User: The target is a TonB family protein from Sphingomonas.

Target sequence: MIAAFVTLLAAMQAQPASIATPPEIDSRPGRPLGVFPYPAEALRRRQEGTTVLSLHVSAKGRVTSCAVSQSSGADSLDQASCTFARTLRYRPARDASGNAVPAPTSFPMHWRLPPG

Starting binder: SEEEDLEELLARLYQLKKYYQKPLREFKANGDDVDIIREIIEELEEKIRYYKRELEEVRRRRRERQQ

Predicted complex (target, then binder):
Amino acid sequence: MIAAFVTLLAAMQAQPASIATPPEIDSRPGRPLGVFPYPAEALRRRQEGTTVLSLHVSAKGRVTSCAVSQSSGADSLDQASCTFARTLRYRPARDASGNAVPAPTSFPMHWRLPPG
Amino acid sequence: SEEEDLEELLARLYQLKKYYQKPLREFKANGDDVDIIREIIEELEEKIRYYKRELEEVRRRRRERQQ
Repeated sequence: MIAAFVTLLAAMQAQPASIATPPEIDSRPGRPLGVFPYPAEALRRRQEGTTVLSLHVSAKGRVTSCAVSQSSGADSLDQASCTFARTLRYRPARDASGNAVPAPTSFPMHWRLPPG
Repeated sequence: SEEEDLEELLARLYQLKKYYQKPLREFKANGDDVDIIREIIEELEEKIRYYKRELEEVRRRRRERQQ
């Protein structure tokens, strides 16, 4: 019985090597936030704010999951933020050996209306 | 290239301007205030004009290099 629990020492690898380079948005030509549609419901209610997203990026640089870590205060803006984020392309994270690996990243999306 | 980047940006700006035509009509039909949508459309039109000039300059410079 004691010998079976010695294998727990090998299981201490639950913390893999740290990510050496984080995911970075792959250079996209001129896609500022102002070119993504403002939801009509949020326009009607004049809702603004910042949605902070928690994303998972695959080793191929694709967004594989999106969750709202901080709400803008408007469900329509939060949903639109994830819809936009799924269109993003990233340079994937890399480990110390230079291998592309999946990794989480944070993405703030700012929703602002024209002044006036 | 810089030219291709500007062309893609302009295409996105035109698509976004087209997107707002439907909400504009719906707000008018409901009697909602349309000023915010008009302001967004005006800003898009200003950006389109600016980047069209930039694209014309980039294309002019390319033609000069090829001649």

Every structure and binding effect discussed here comes from computational prediction, with nothing measured.

What happens with F27E in the binder?

Expert: F27, in the binder's first helix, rests against target L43 and R44. The variant underperforms badly in silico, and no reliable bound arrangement emerges. Glutamate could in principle pair with R44, but it probably cannot replace the ring's broad nonpolar cover over L43.

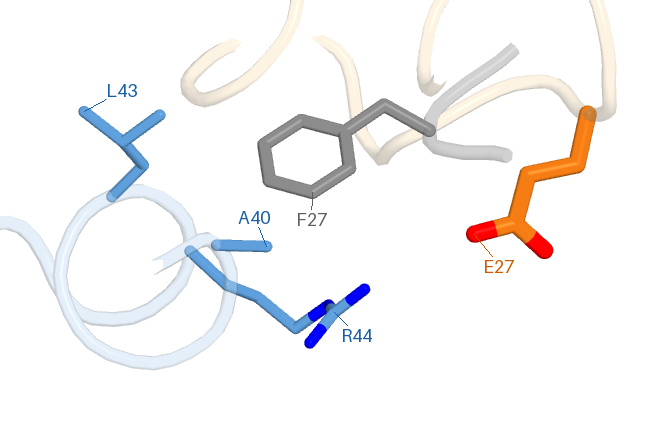
F27E, overlaid on the earlier design's pose near target A40, L43 and R44, with the old side chain gray, the new one orange and target residues blue. These views use one predicted model apiece and draw its polar contacts as dashes; the discussion ignores those that don't recur across predictions.

User: What about I37M?

Expert: Binder I37, in the second helix, also touches target L43. Methionine is predicted to weaken binding, and the binder's placement becomes uncertain. It is just as nonpolar, so the compact, branched shape of isoleucine may be what matters.

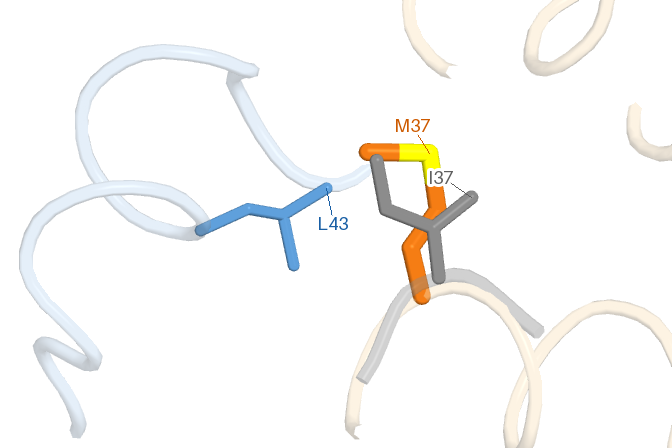
I37M, overlaid on the earlier design's pose beside target L43.

User: What does Y19F do?

Expert: Binder Y19 lies against target P37 and hydrogen-bonds to the backbone of target Y38. The variant is predicted to bind more weakly. Phenylalanine keeps the proline contact but cannot make the hydrogen bond, and binder L16 and P23 lose touch with target F36 and A40, respectively. The hydroxyl seems to help seat this helix.

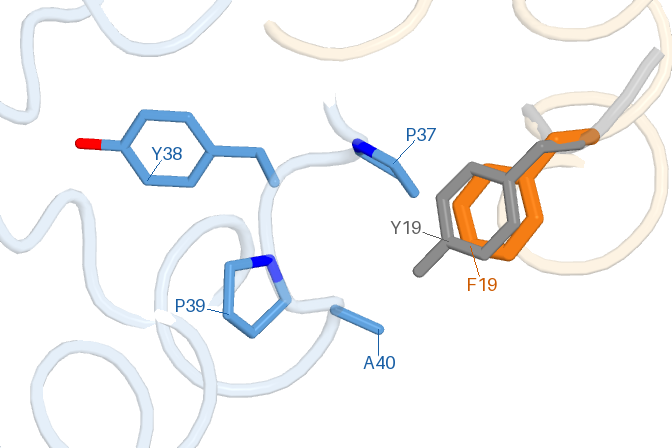
Y19F beside target P37, Y38, P39 and A40.

User: And D32H together with E39L?

Expert: D32, in the binder's loop, forms a salt bridge with target R44, while binder E39 leans on target P114. The pair is predicted to weaken binding sharply, leaving no dependable pose. Losing the negative charge facing R44 is a plausible cause, though the two effects cannot be separated.

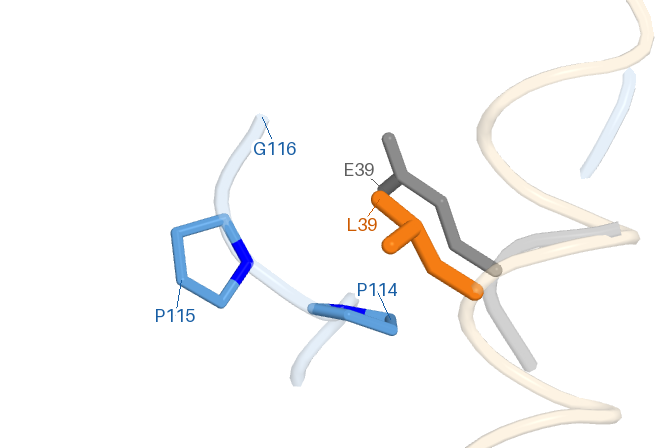
E39L near target P114, P115 and G116.

User: How does L9G fare?

Expert: L9, early in the binder's first helix, contacts target G30 and P32. This variant outperforms the starting design in silico and becomes the current lead. Glycine only grazes target P29, G30 and P32. It usually costs helix stability, but removing the side chain here may let the target loop settle closer.

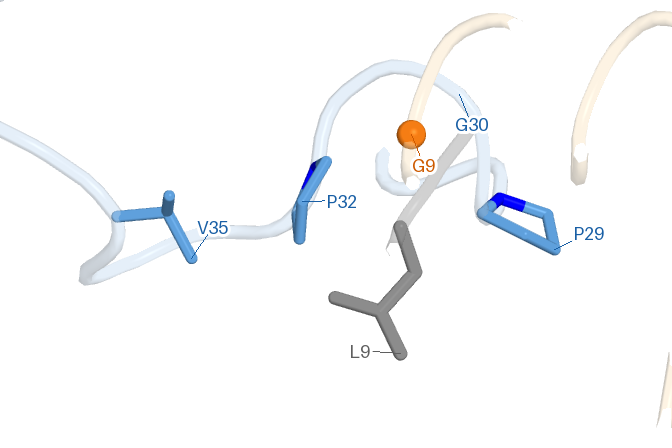
L9G beside target P29, G30, P32 and V35.

User: What if L16Q is added to that?

Expert: Binder L16 sits against target V35, F36 and P37. Predicted binding is weaker than the current lead's. Glutamine keeps all three contacts and even adds a hydrogen bond to the F36 backbone. That bond probably fails to repay the cost of burying a polar amide on a greasy patch.

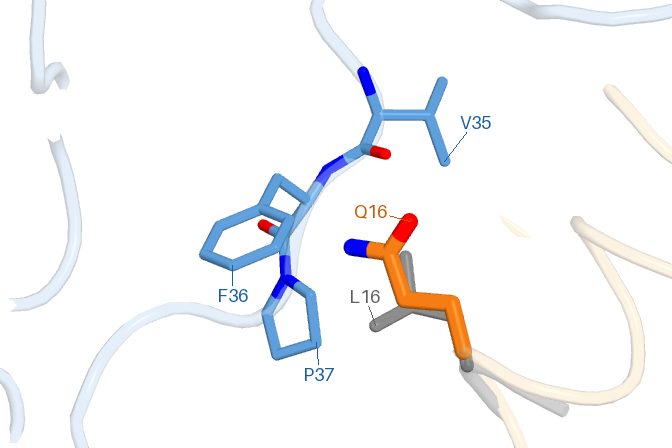
L16Q against target V35, F36 and P37.

User: What about E39V?

Expert: Binder E39 touches target P114. Predicted binding is essentially unchanged, so the substitution is not kept. Valine reaches the same proline, which suggests that this contact does not need a negative charge.

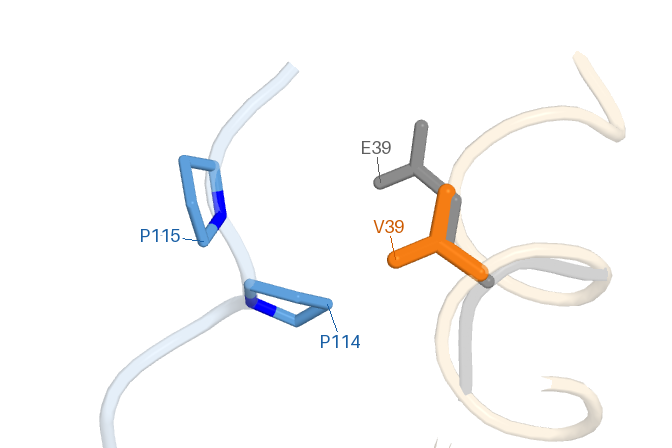
E39V near target P114 and P115.

User: And Y51W?

Expert: In the current lead, Y51 on the binder's second helix hydrogen-bonds to the backbone of target P29. Tryptophan underperforms in silico. Its larger ring lies against target G30 and P32, but the hydrogen bond is gone. A well-placed hydroxyl appears to be worth more here than extra surface.

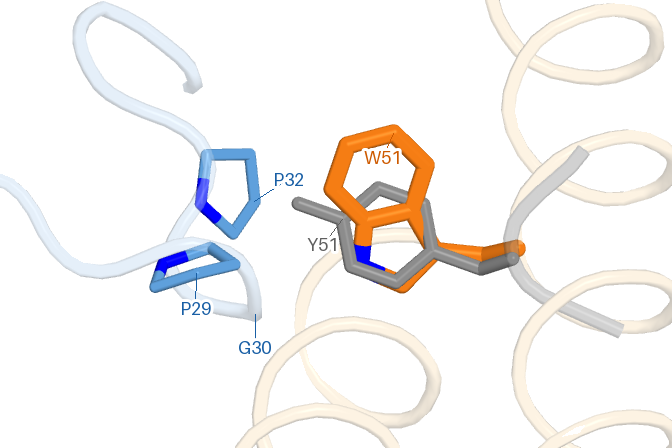
Y51W beside target P29, G30 and P32.

User: What does I40M change?

Expert: Binder I40 touches target L43 and P114. The variant performs about as well as the current lead in silico and is not adopted. Methionine keeps both contacts and reaches target Y38, while binder Y20 loses contact with L43. The gain and the loss may simply cancel.

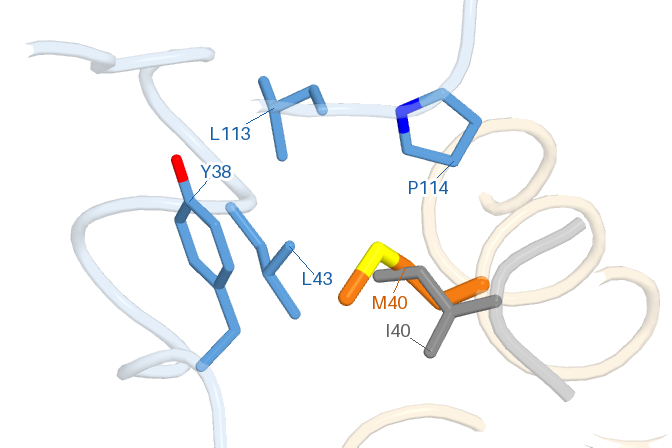
I40M among target Y38, L43, L113 and P114.

User: How about R12Y?

Expert: Binder R12 hydrogen-bonds to the backbone of target G30 and sits near target R31, another positive charge. The variant is predicted to bind more tightly and takes over as the current lead. Tyrosine nestles against target R31 and P32 and hydrogen-bonds to the V35 backbone, although binder L13 loses touch with V35. Relief of charge repulsion and the ring's fit probably both contribute.

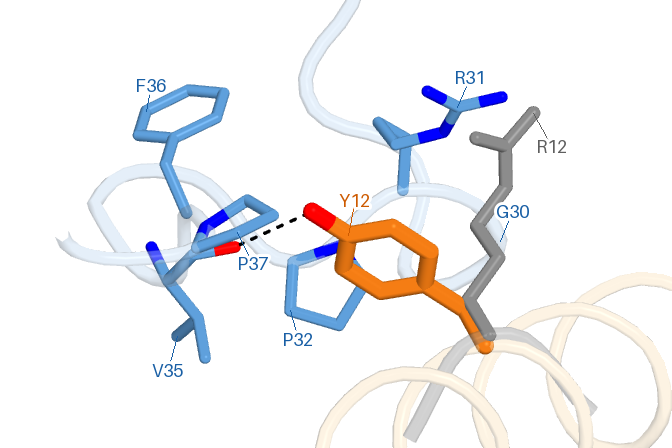
R12Y beside target G30, R31, P32 and V35.

User: What happens with D32E plus E39R?

Expert: Binder D32 pairs with target R44, and binder E39 rests on target P114. Together the substitutions are predicted to strengthen binding, and both enter the current lead. E32 keeps the salt bridge and also lies along R44, while R39 touches target P114 and G116. Binder P23 and I36 lose their contacts with target A40 and P114, respectively. Longer reach may help at both sites, but neither substitution can be credited individually.

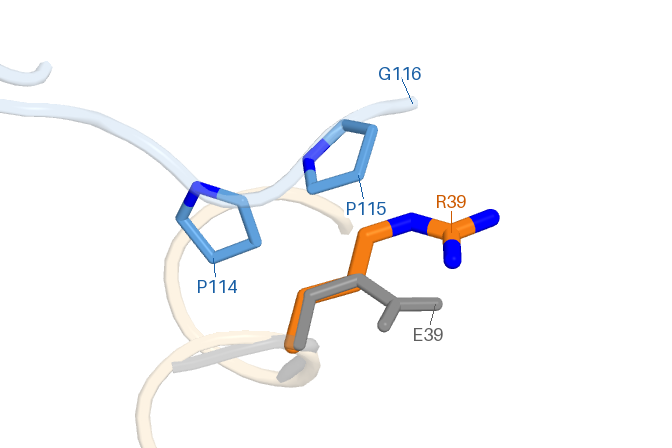
E39R near target P114, P115 and G116.

User: What about Y20H with R38E?

Expert: Binder Y20 presses against target Y38 and hydrogen-bonds to its backbone, whereas binder R38 has no consistent partner on the target. The combination underperforms in silico. H20 retains the hydrogen bond but touches target P37 instead of Y38, and binder Y19 loses its own bond to Y38. Binder L16 and I40 gain contacts with target F36 and Y38, respectively. E38 stays out of the interface, so histidine is the likelier cause.

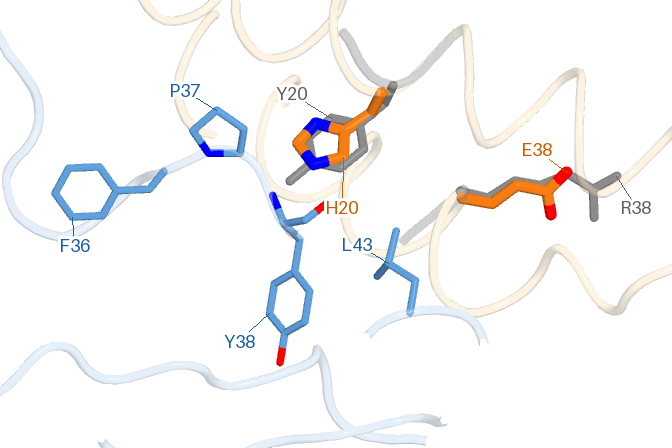
The Y20H and R38E variant, with target F36, P37, Y38 and L43.

User: And Y20H alone?

Expert: This replaces the same tyrosine facing target Y38 and leaves binder R38 intact. Binding is again predicted to be weaker. H20 shifts toward target P37 and binder Y19 loses its hydrogen bond, as before. New contacts from binder L16, I36 and I40 do not compensate. The larger ring probably both covers Y38 and keeps the neighboring tyrosine aligned.

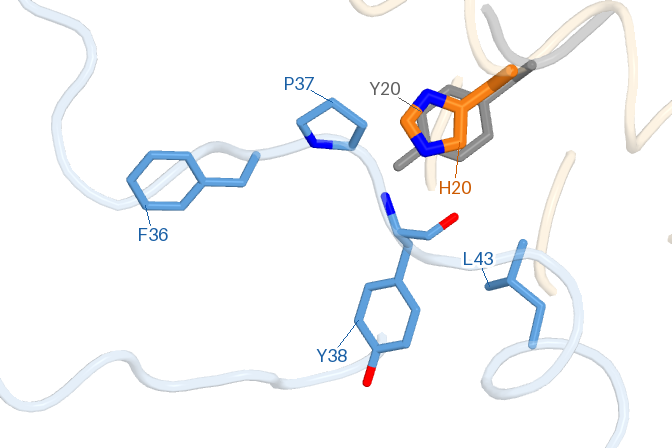
Y20H beside target F36, P37, Y38 and L43.

User: What if Y20H is paired with Q15Y?

Expert: Binder Q15 makes no lasting target contact, and Y20 engages target Y38. This variant also underperforms the current lead in silico. Y15 only brushes target P37, H20 behaves as before, and the Y19 hydrogen bond is again missing. The added ring seems too peripheral to offset the histidine.

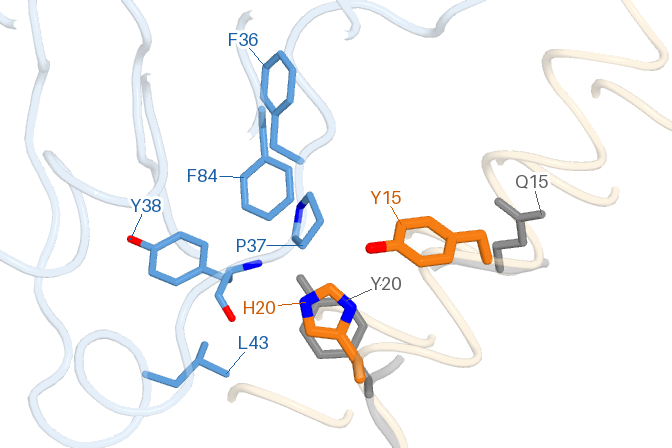
Y20H and Q15Y, with target F36, P37, Y38 and L43.

User: What does A29S do?

Expert: Binder A29, at the end of the first helix, has no regular contact with the target. The substitution is predicted to weaken binding. Serine makes no steady contact either, so the interface offers no explanation. Its lower helix propensity is one possibility.

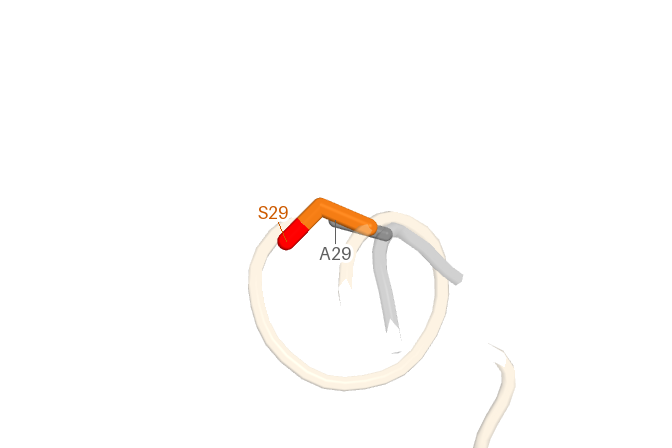
A29S, with no target residue close enough to be drawn.

User: How about L16K with E32D?

Expert: In the current lead, binder L16 touches target V35 and P37, and binder E32 lies along target R44 in a salt bridge. The variant is predicted to bind far more weakly. K16 keeps both contacts, D32 retains only the salt bridge, and binder Y12 gains a contact with V35. A charge on the nonpolar patch is the likely problem, consistent with L16Q, though shortening residue 32 may contribute.

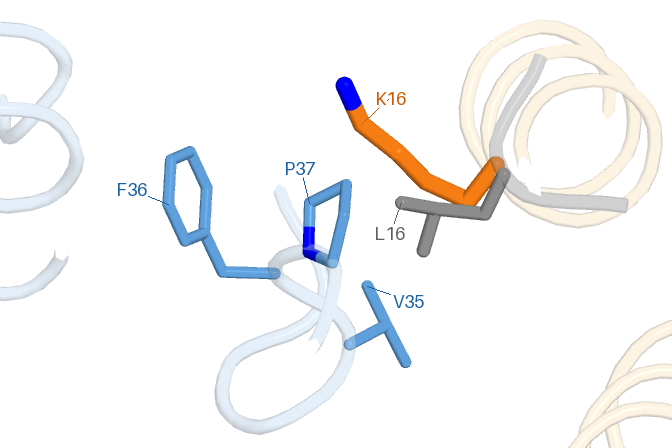
L16K against target V35, F36 and P37.

User: And E8L with Y19S?

Expert: Binder E8 just skims target G30, while binder Y19 covers target P37 and bonds to the Y38 backbone. In silico, the pair underperforms by a wide margin. Neither new residue holds a steady target contact, and binder R39 loses target G116, although binder Y12 gains V35. Given Y19F, losing the tyrosine probably dominates, since serine's hydroxyl is too short to reach. A contribution from E8L cannot be excluded.

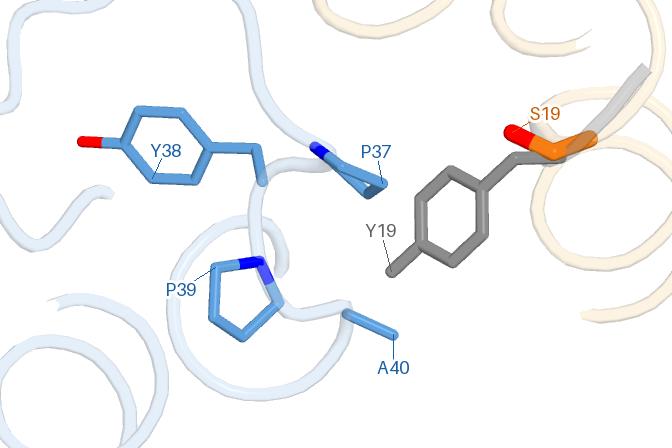
Y19S near target P37, Y38, P39 and A40.

User: Which design comes out best overall?

Expert: The one carrying L9G, R12Y, D32E and E39R. It is predicted to bind far more tightly than the starting design, with a confidently modelled interface that includes a backbone-to-backbone hydrogen bond between binder G9 and target G30.

Final binder: SEEEDLEEGLAYLYQLKKYYQKPLREFKANGEDVDIIRRIIEELEEKIRYYKRELEEVRRRRRERQQ

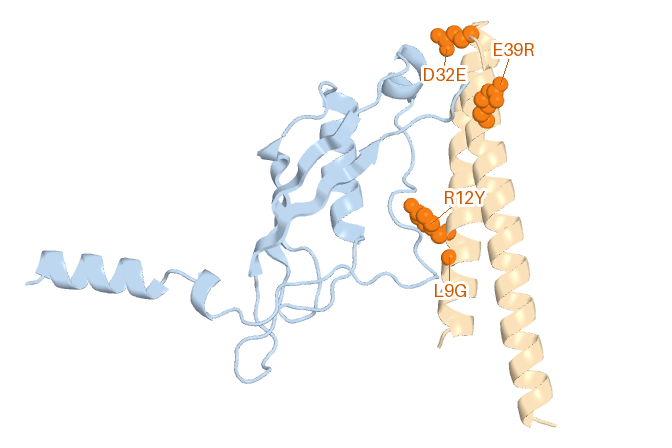
The final complex, with the target pale blue, the binder pale orange and the side chains that differ from the start shown as orange spheres.

User: What does this target want from a binder?

Expert: The predictions favor nonpolar contact along its proline-rich loops, anchored by hydrogen bonds to exposed backbone. Tyrosines suit binder positions 12, 19 and 51, bonding to target V35, Y38 and P29, respectively. Another at binder position 20 both covers Y38 and bonds to it. Glycine is preferred over leucine at binder position 9, beside target G30.

The nonpolar patches favor binder L16 against target V35 and P37, and binder F27 and I37 against target L43. Acidic residues at binder positions 32 and 33 meet target R44 and R46, although position 33 is not varied. The edge near target P114 is more tolerant, accepting valine at binder position 39 or methionine at 40. Arginine at 39 is favored in combination with E32.

On the binder, the predictions argue against polar or charged residues at 16 and 27, a positive charge at 12 facing target R31, methionine at 37, serine at 29, and replacing the tyrosines at 19, 20 or 51, even with the other aromatic rings tried.